The target is the recombination protein RecR from Candidatus Nomurabacteria, possibly just one domain of it. The site is an exposed β-strand edge flanked by helices and loops.

Target sequence: MDSIEKLAEIFKEFPGIGERQARRFVYFLMFKNGEYANNLSKLILELKKSASQCKECFKFFLSEKTKNGLCEICGNPNADSSMLMIVEKDSDLESIQKSHVYHGKYFILGGLVPIVEKNTKSRVRISELQEKIKREEKNGLKEIILAFSISPQGDHTDTYVQIFVKNWA

Starting design, a 66-residue minibinder: MPLPPLPPPSDDSATRLRILRLDERGEPVFALALYRDGSVEIVFAPSPEAYEAAEALAEARLARRR

In silico complex, binder last:
Amino acid sequence: MDSIEKLAEIFKEFPGIGERQARRFVYFLMFKNGEYANNLSKLILELKKSASQCKECFKFFLSEKTKNGLCEICGNPNADSSMLMIVEKDSDLESIQKSHVYHGKYFILGGLVPIVEKNTKSRVRISELQEKIKREEKNGLKEIILAFSISPQGDHTDTYVQIFVKNWA
Amino acid sequence: MPLPPLPPPSDDSATRLRILRLDERGEPVFALALYRDGSVEIVFAPSPEAYEAAEALAEARLARRR
């Protein structure tokens, strides 16, 4: 595979990116000068070196912003510990956080539960969630919020997670 | 659209679980409150389509209460 094909295959893994758009990204990069390409490569490497995953909610964050292994939300003493919102992925958390109307804590499940259990690569953090809930109960947790996508997989995931939080329904 | 306020539980027997559904942008489409007595309330549904989806989920939850 040549460099055009190798890069296009990588870009096709991006959410919402198909073959045509992936190739447009590659040709855009060929159009830009070497300084642009060098800076892009440097920024990707810097991101990977500085990225950490919060030990409490599993949100990705930049480690230079905190020193205790917690993201900005989990490390904030002003976060409302009475509420825990469970979401599939980081972008859902960011969308809700951007509204500034939710001040509770989050937990990122890390995926949706497939309706057909054929894909063993689908990973959801059920054990970690149960341990998080136990810790938050000691901190005054009063309400759990399940916030999954409006889709058949989101509905299935909601039902599945409810089994493990049923004493809260 | 901003996330609707999530009122605190009115007492220890009240709501302790809420269900939100998010669209592809991560925005809430509807929300249900699940009460300890087994009842379900639609607390957010800004469009007719959202309300129909919320009703379907609420009815399915009530049918499973047995």

All structures and binding effects here are computed, and none is an experimental finding. Residues cited with numbers up to 66 are the binder's, and higher numbers are the target's. At the start, the binder's first strand, R16 to L22, pairs with the target's backbone from I144 to I150.

## Design 1: both strands and a loop

Is L20->F + R21->L + G26->N + L34->I something I'd regret ordering? Probably: predicted binding is far worse, and no reliable complex emerges. The binder's L20 had rested on the target's I145 and A147, while R21 formed salt bridges with D155 and D158. Leucine cannot replace those charge pairs, though any of the four changes could contribute.

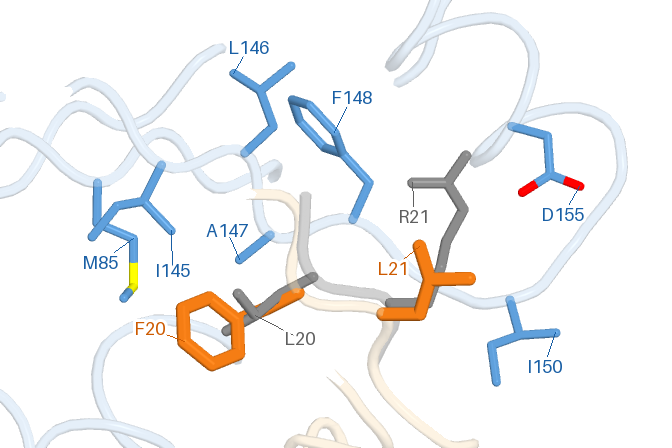
L20->F and R21->L near the target's I145, A147 and D155, with old side chains gray, new ones orange and target residues blue. The close-ups each come from a single predicted structure, whose polar contacts are dashed; the text counts only contacts that most of the models share.

## Design 2: the first strand and a loop

Does L17->V + R18->V + L20->N + G26->D bind less well than the best design so far? Yes, far less well in the prediction, which finds no dependable placement. Valine cannot keep R18's salt bridge to E143, and asparagine puts a polar group where L20 met hydrophobic side chains. Both are plausible costs, but neither is tested alone.

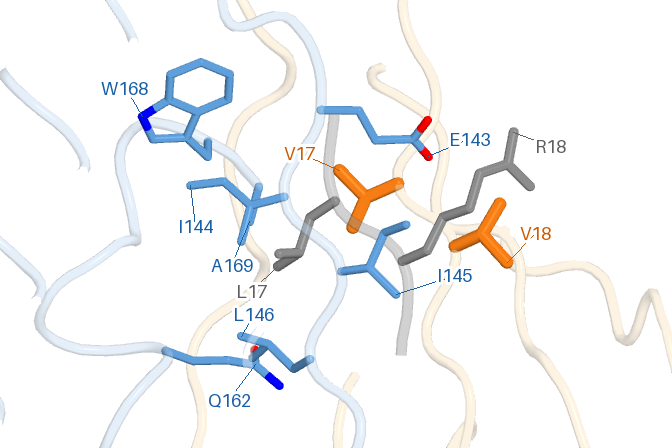
L17->V and R18->V, laid onto the earlier pose, beside the target's E143, I144 and L146.

## Design 3: position 21

Does R21->K disrupt association with the target? No, association is predicted to improve. Lysine keeps both salt bridges, to D155 and D158, stays against I150, and adds a hydrogen bond to the backbone of S149. Its compact charged tip may fit this acidic spot better. Elsewhere, the binder's R16 gains a backbone hydrogen bond with K142, and T15 takes over its contact with W168. This becomes the best design so far.

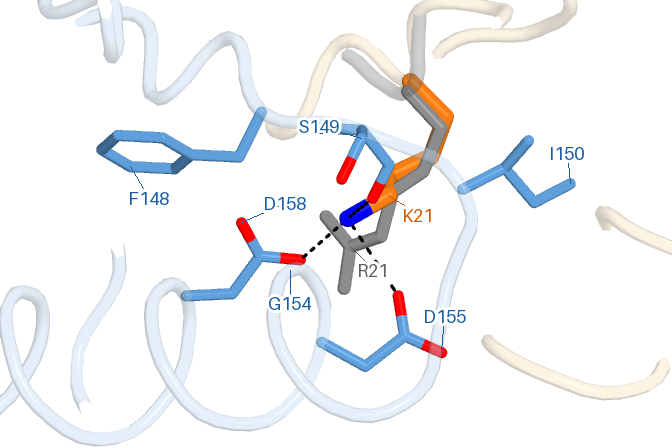
R21->K among the target's S149, I150, D155 and D158.

## Design 4: around the hairpin

Would I regret ordering L20->N + K21->R + E27->D + F30->Y? Probably: predicted binding falls sharply, with no trustworthy pose. Returning to arginine gives up the previous gain, and position 20 again turns polar. The shorter aspartate might also miss E27's hydrogen bond to S95, while tyrosine adds a hydroxyl to the ring that lay against I150.

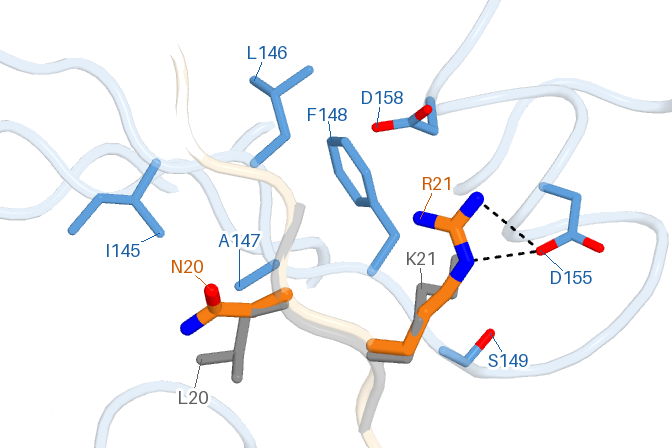
K21->R and L20->N near the target's I145, A147, D155 and D158.

## Design 5: position 6

Does the L6->F variant bind less well? No, it is predicted to bind about as well. Leucine only grazes I145, whereas phenylalanine settles against M85, V101 and Y102. The added hydrophobic contact brings no clear benefit, so leucine stays.

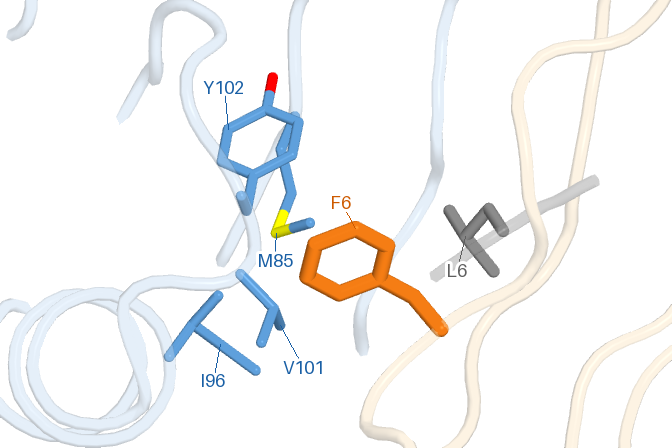
L6->F near the target's M85, V101 and Y102, with the old binder laid onto the new pose.

## Design 6: position 17

Does L17->K disrupt association? Yes, modelled binding is worse. Leucine nestles against I144, L146 and Q162. Lysine only brushes its neighbors, among them the like-charged K166, and the binder's I19 loses contact with L146. This largely hydrophobic patch appears to want a nonpolar partner, so leucine remains.

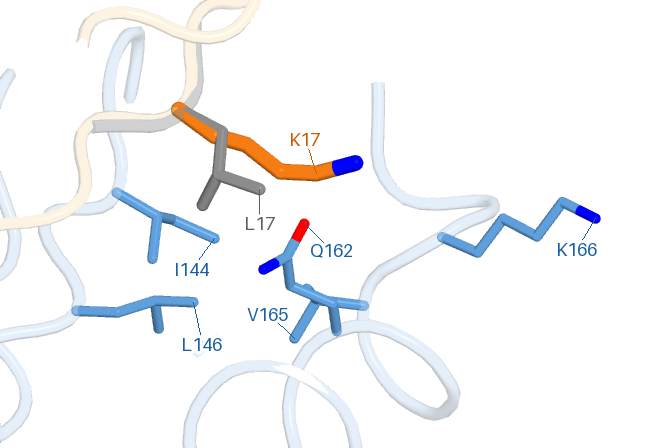
L17->K among the target's I144, L146, Q162 and K166.

## Design 7: tail, strand entry and helix

Is L3->P + T15->R + R16->Y + R61->E an order I'd regret? No, it improves predicted binding. R15 keeps threonine's contact with W168, adding a hydrogen bond to its backbone and a salt bridge to E137. Y16 preserves the strand pairing and now lies against E143, hydrogen bonding to it. E61 bonds to Q162 as arginine did. P3 gives up V101, but the binder's P5 picks it up.

There are losses too: L17 leaves L146 and Q162, and I19 leaves L146. The new contacts at 15 and 16 may explain the gain, though no change is isolated. All four are carried forward.

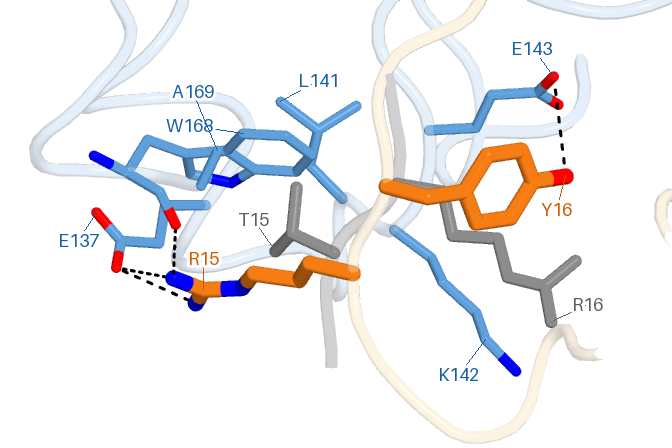
T15->R and R16->Y beside the target's E137, K142, E143 and W168.

## Design 8: loops, second strand and helix

Does E27->F + F30->Q + R36->K + E61->L bind less well than the best design so far? Yes, predicted binding is much poorer, and the binder has no convincing placement. Nonpolar side chains cannot make the hydrogen bonds of E27 to S95 or E61 to Q162, and glutamine replaces the ring against I150. These mismatches may add up.

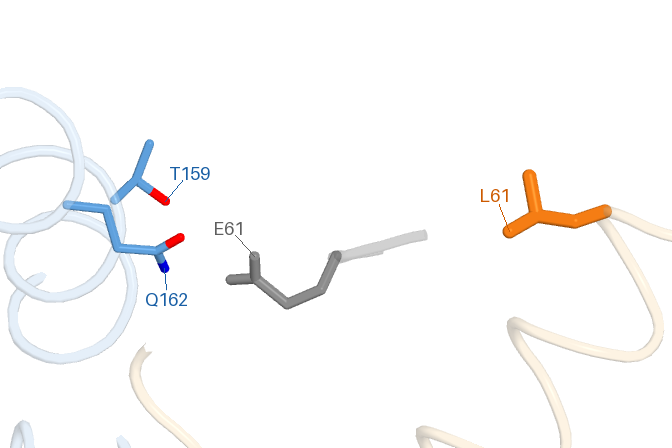
E61->L, laid onto the earlier pose, near the target's T159 and Q162.

## Design 9: position 6 again

Does L6->F disrupt association in this newer background? No, computed binding is essentially unaffected. Leucine already touches V101 and Y102, and phenylalanine adds M85 and I145. Extra bulk again earns nothing clear and is not kept.

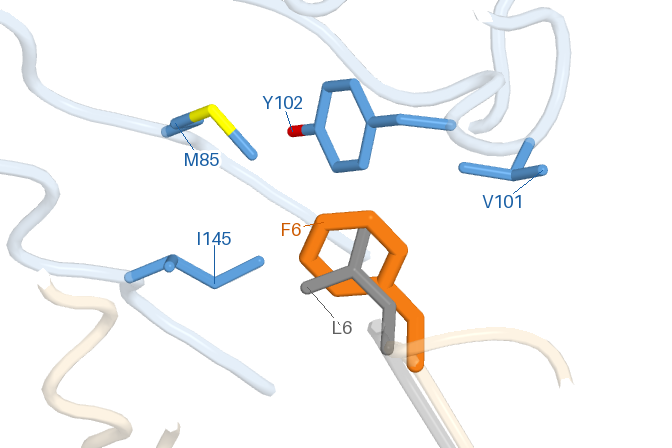
L6->F against the target's M85, V101, Y102 and I145.

## Design 10: loops and position 29

Would I regret ordering D12->Q + R25->T + V29->W + R36->K? Probably, as predicted binding gets worse. The first three positions keep much the same contacts. K36 still touches A169 but lacks arginine's hydrogen bond to its backbone, and the binder's G26 and E27 both lose their bonds to S95. Those losses may outweigh a new bond from K21 to the backbone of F148.

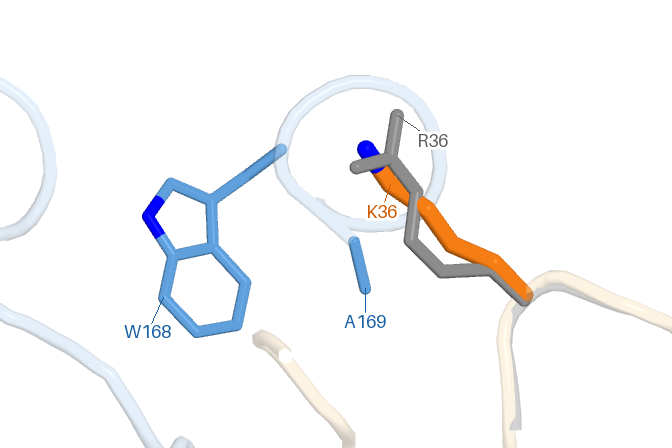
R36->K beside the target's W168 and A169.

## Design 11: position 57

Is the L57->R variant a weaker binder? No, it is predicted to be about equal. Leucine on this helix has no lasting contact with the target, while arginine forms salt bridges with D155 and D158. The binder's K21 already pairs with both, which may leave little to gain. Leucine is retained.

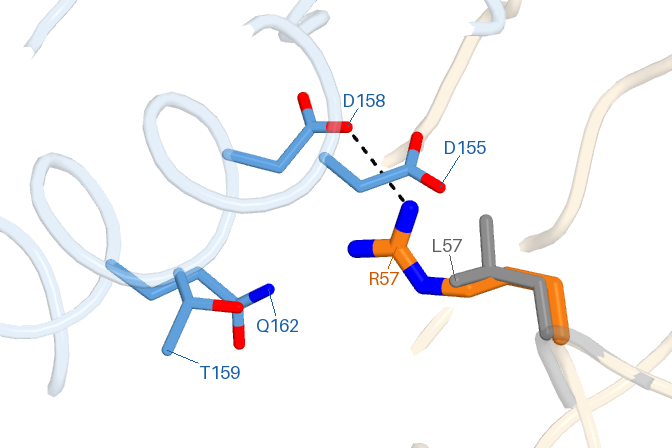
L57->R near the target's D155 and D158.

## Design 12: along the first strand

Does S13->Q + R18->W + L22->F + G26->R disrupt association? Yes, severely, according to the prediction. Positions 18 and 22 keep their backbone pairing, but W18 loses the E143 salt bridge, and F22 trades side-chain contact with D92 and F148 for I96. R26 gives up the S95 bond and reaches S91 and D92, close to the like-charged K89. The binder's L20 also leaves I145. Strand pairing alone seems insufficient when the side chains fit poorly.

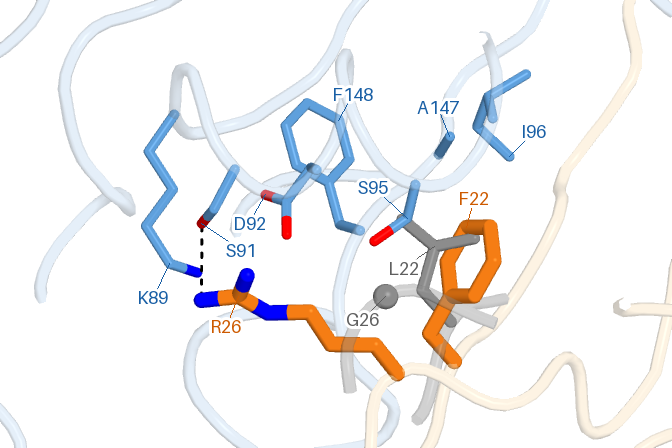
L22->F and G26->R near the target's K89, D92, I96 and A147.

## Design 13: strands and helix

Is R18->K + V29->A + F30->M + A53->P something I'd regret ordering? Probably: predicted binding is far worse, and the binder shifts position. K18 pairs with D158, abandoning E143 and the backbone bonds to I144 and L146. Positions 29 and 30 both lose I150, and proline may distort the binder's helix. Which change drives the shift is unresolved.

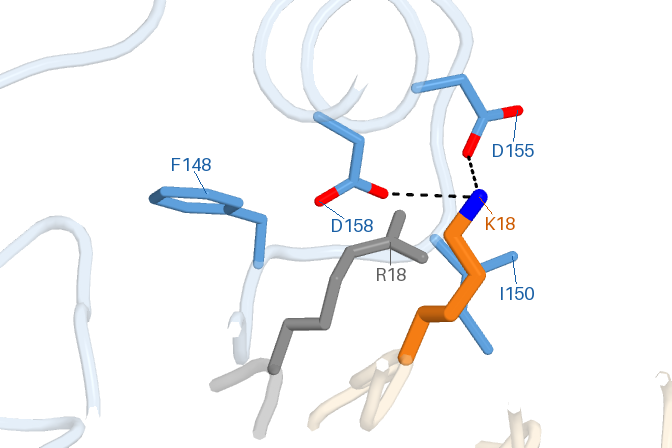
R18->K near the target's D155 and D158, with the old binder laid onto the new pose.

## Design 14: the entry loop and position 31

Does D12->P + S13->G + R15->P + A31->S bind less well than the best design so far? Yes, much less well in the model. P15 forfeits arginine's contacts with E137 and W168, and both positions 12 and 16 lose backbone hydrogen bonds to K142. Proline lacks a backbone NH and restricts the chain, so the pair may reshape this loop unfavorably.

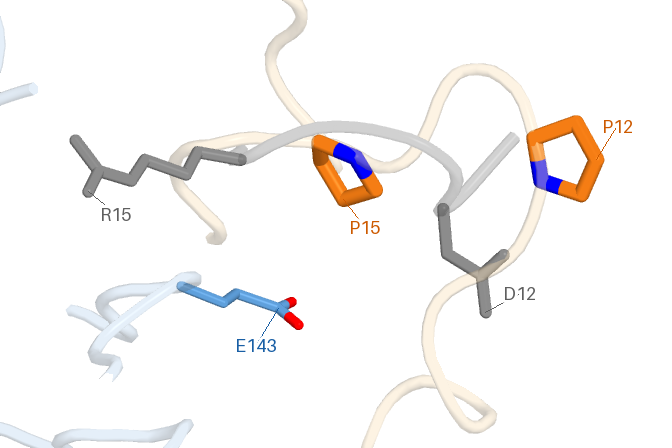
R15->P and D12->P near the target's E143, with the old binder laid onto the new pose.

## Design 15: position 12

Does D12->A disrupt association? No, predicted binding is about the same. The hydrogen bond to K142 comes from the binder's backbone, and alanine keeps it, suggesting that the acidic side chain is dispensable. With no gain, D12 stays.

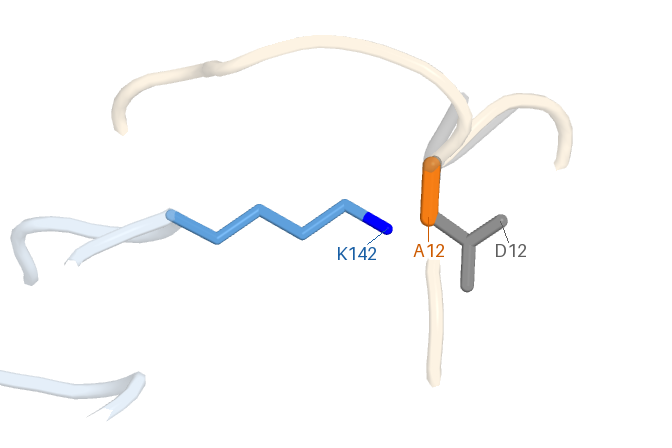
D12->A beside the target's K142.

## Design 16: tail, first strand and a loop

Would I regret ordering P5->K + Y16->R + L17->Q + D23->E? Probably: predicted binding drops steeply, leaving no credible complex. The changes replace P5 against V101, Y16 against E143, and L17 against I144, V165, W168 and A169. A polar residue at 17 is a reasonable suspect, given lysine's result there, but cannot take sole blame.

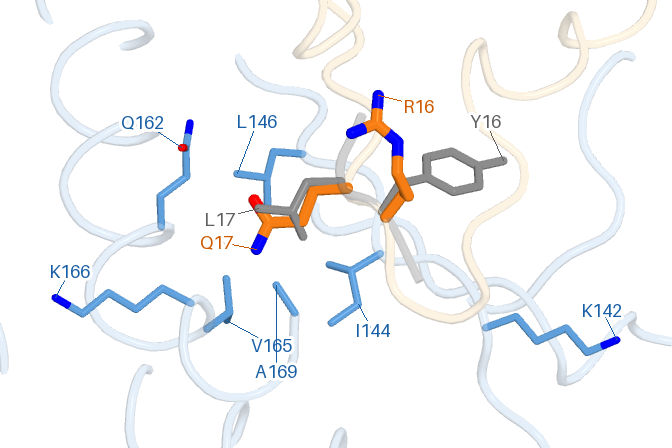
L17->Q and Y16->R near the target's K142, I144, V165 and A169.

## What the target wants

The best overall is design 7, which carries L3->P + T15->R + R16->Y + R21->K + R61->E relative to the start. It is predicted to bind better than the start, with a confidently modelled interface.

Final sequence: MPPPPLPPPSDDSARYLRILKLDERGEPVFALALYRDGSVEIVFAPSPEAYEAAEALAEAELARRR

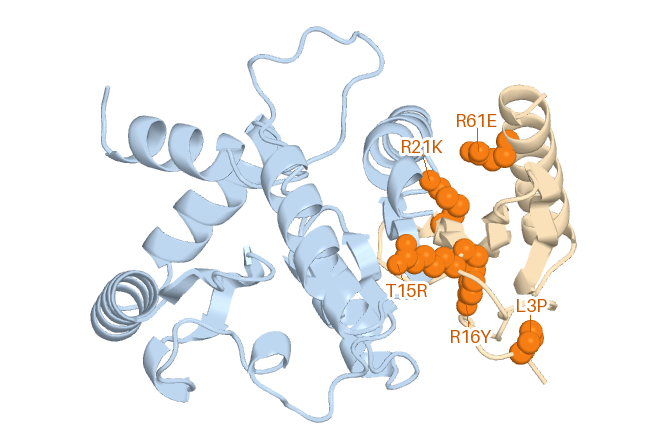
The final complex, with the target pale blue, the binder pale orange and side chains that differ from the start as orange spheres.

The predictions favor a binder strand at positions 16 to 22, paired with the target's backbone from K142 to I150. Single changes give the clearest preferences: leucine over lysine at 17, and lysine over arginine at 21, facing D155 and D158.

Grouped changes suggest, less firmly, keeping arginine at 15 for E137 and W168, tyrosine at 16 and arginine at 18 for E143, and leucines at 20 and 22 over I145 and A147. They also support nonpolar V29 and F30 against I150, and the hydrogen bonds from G26 and E27 to S95 and from R36 to A169.

The predictions argue against polar residues at 17 or 20, prolines at 12 and 15, and changing several strand contacts at once. More bulk at 6 or a positive charge at 57 adds contacts without a clear predicted gain.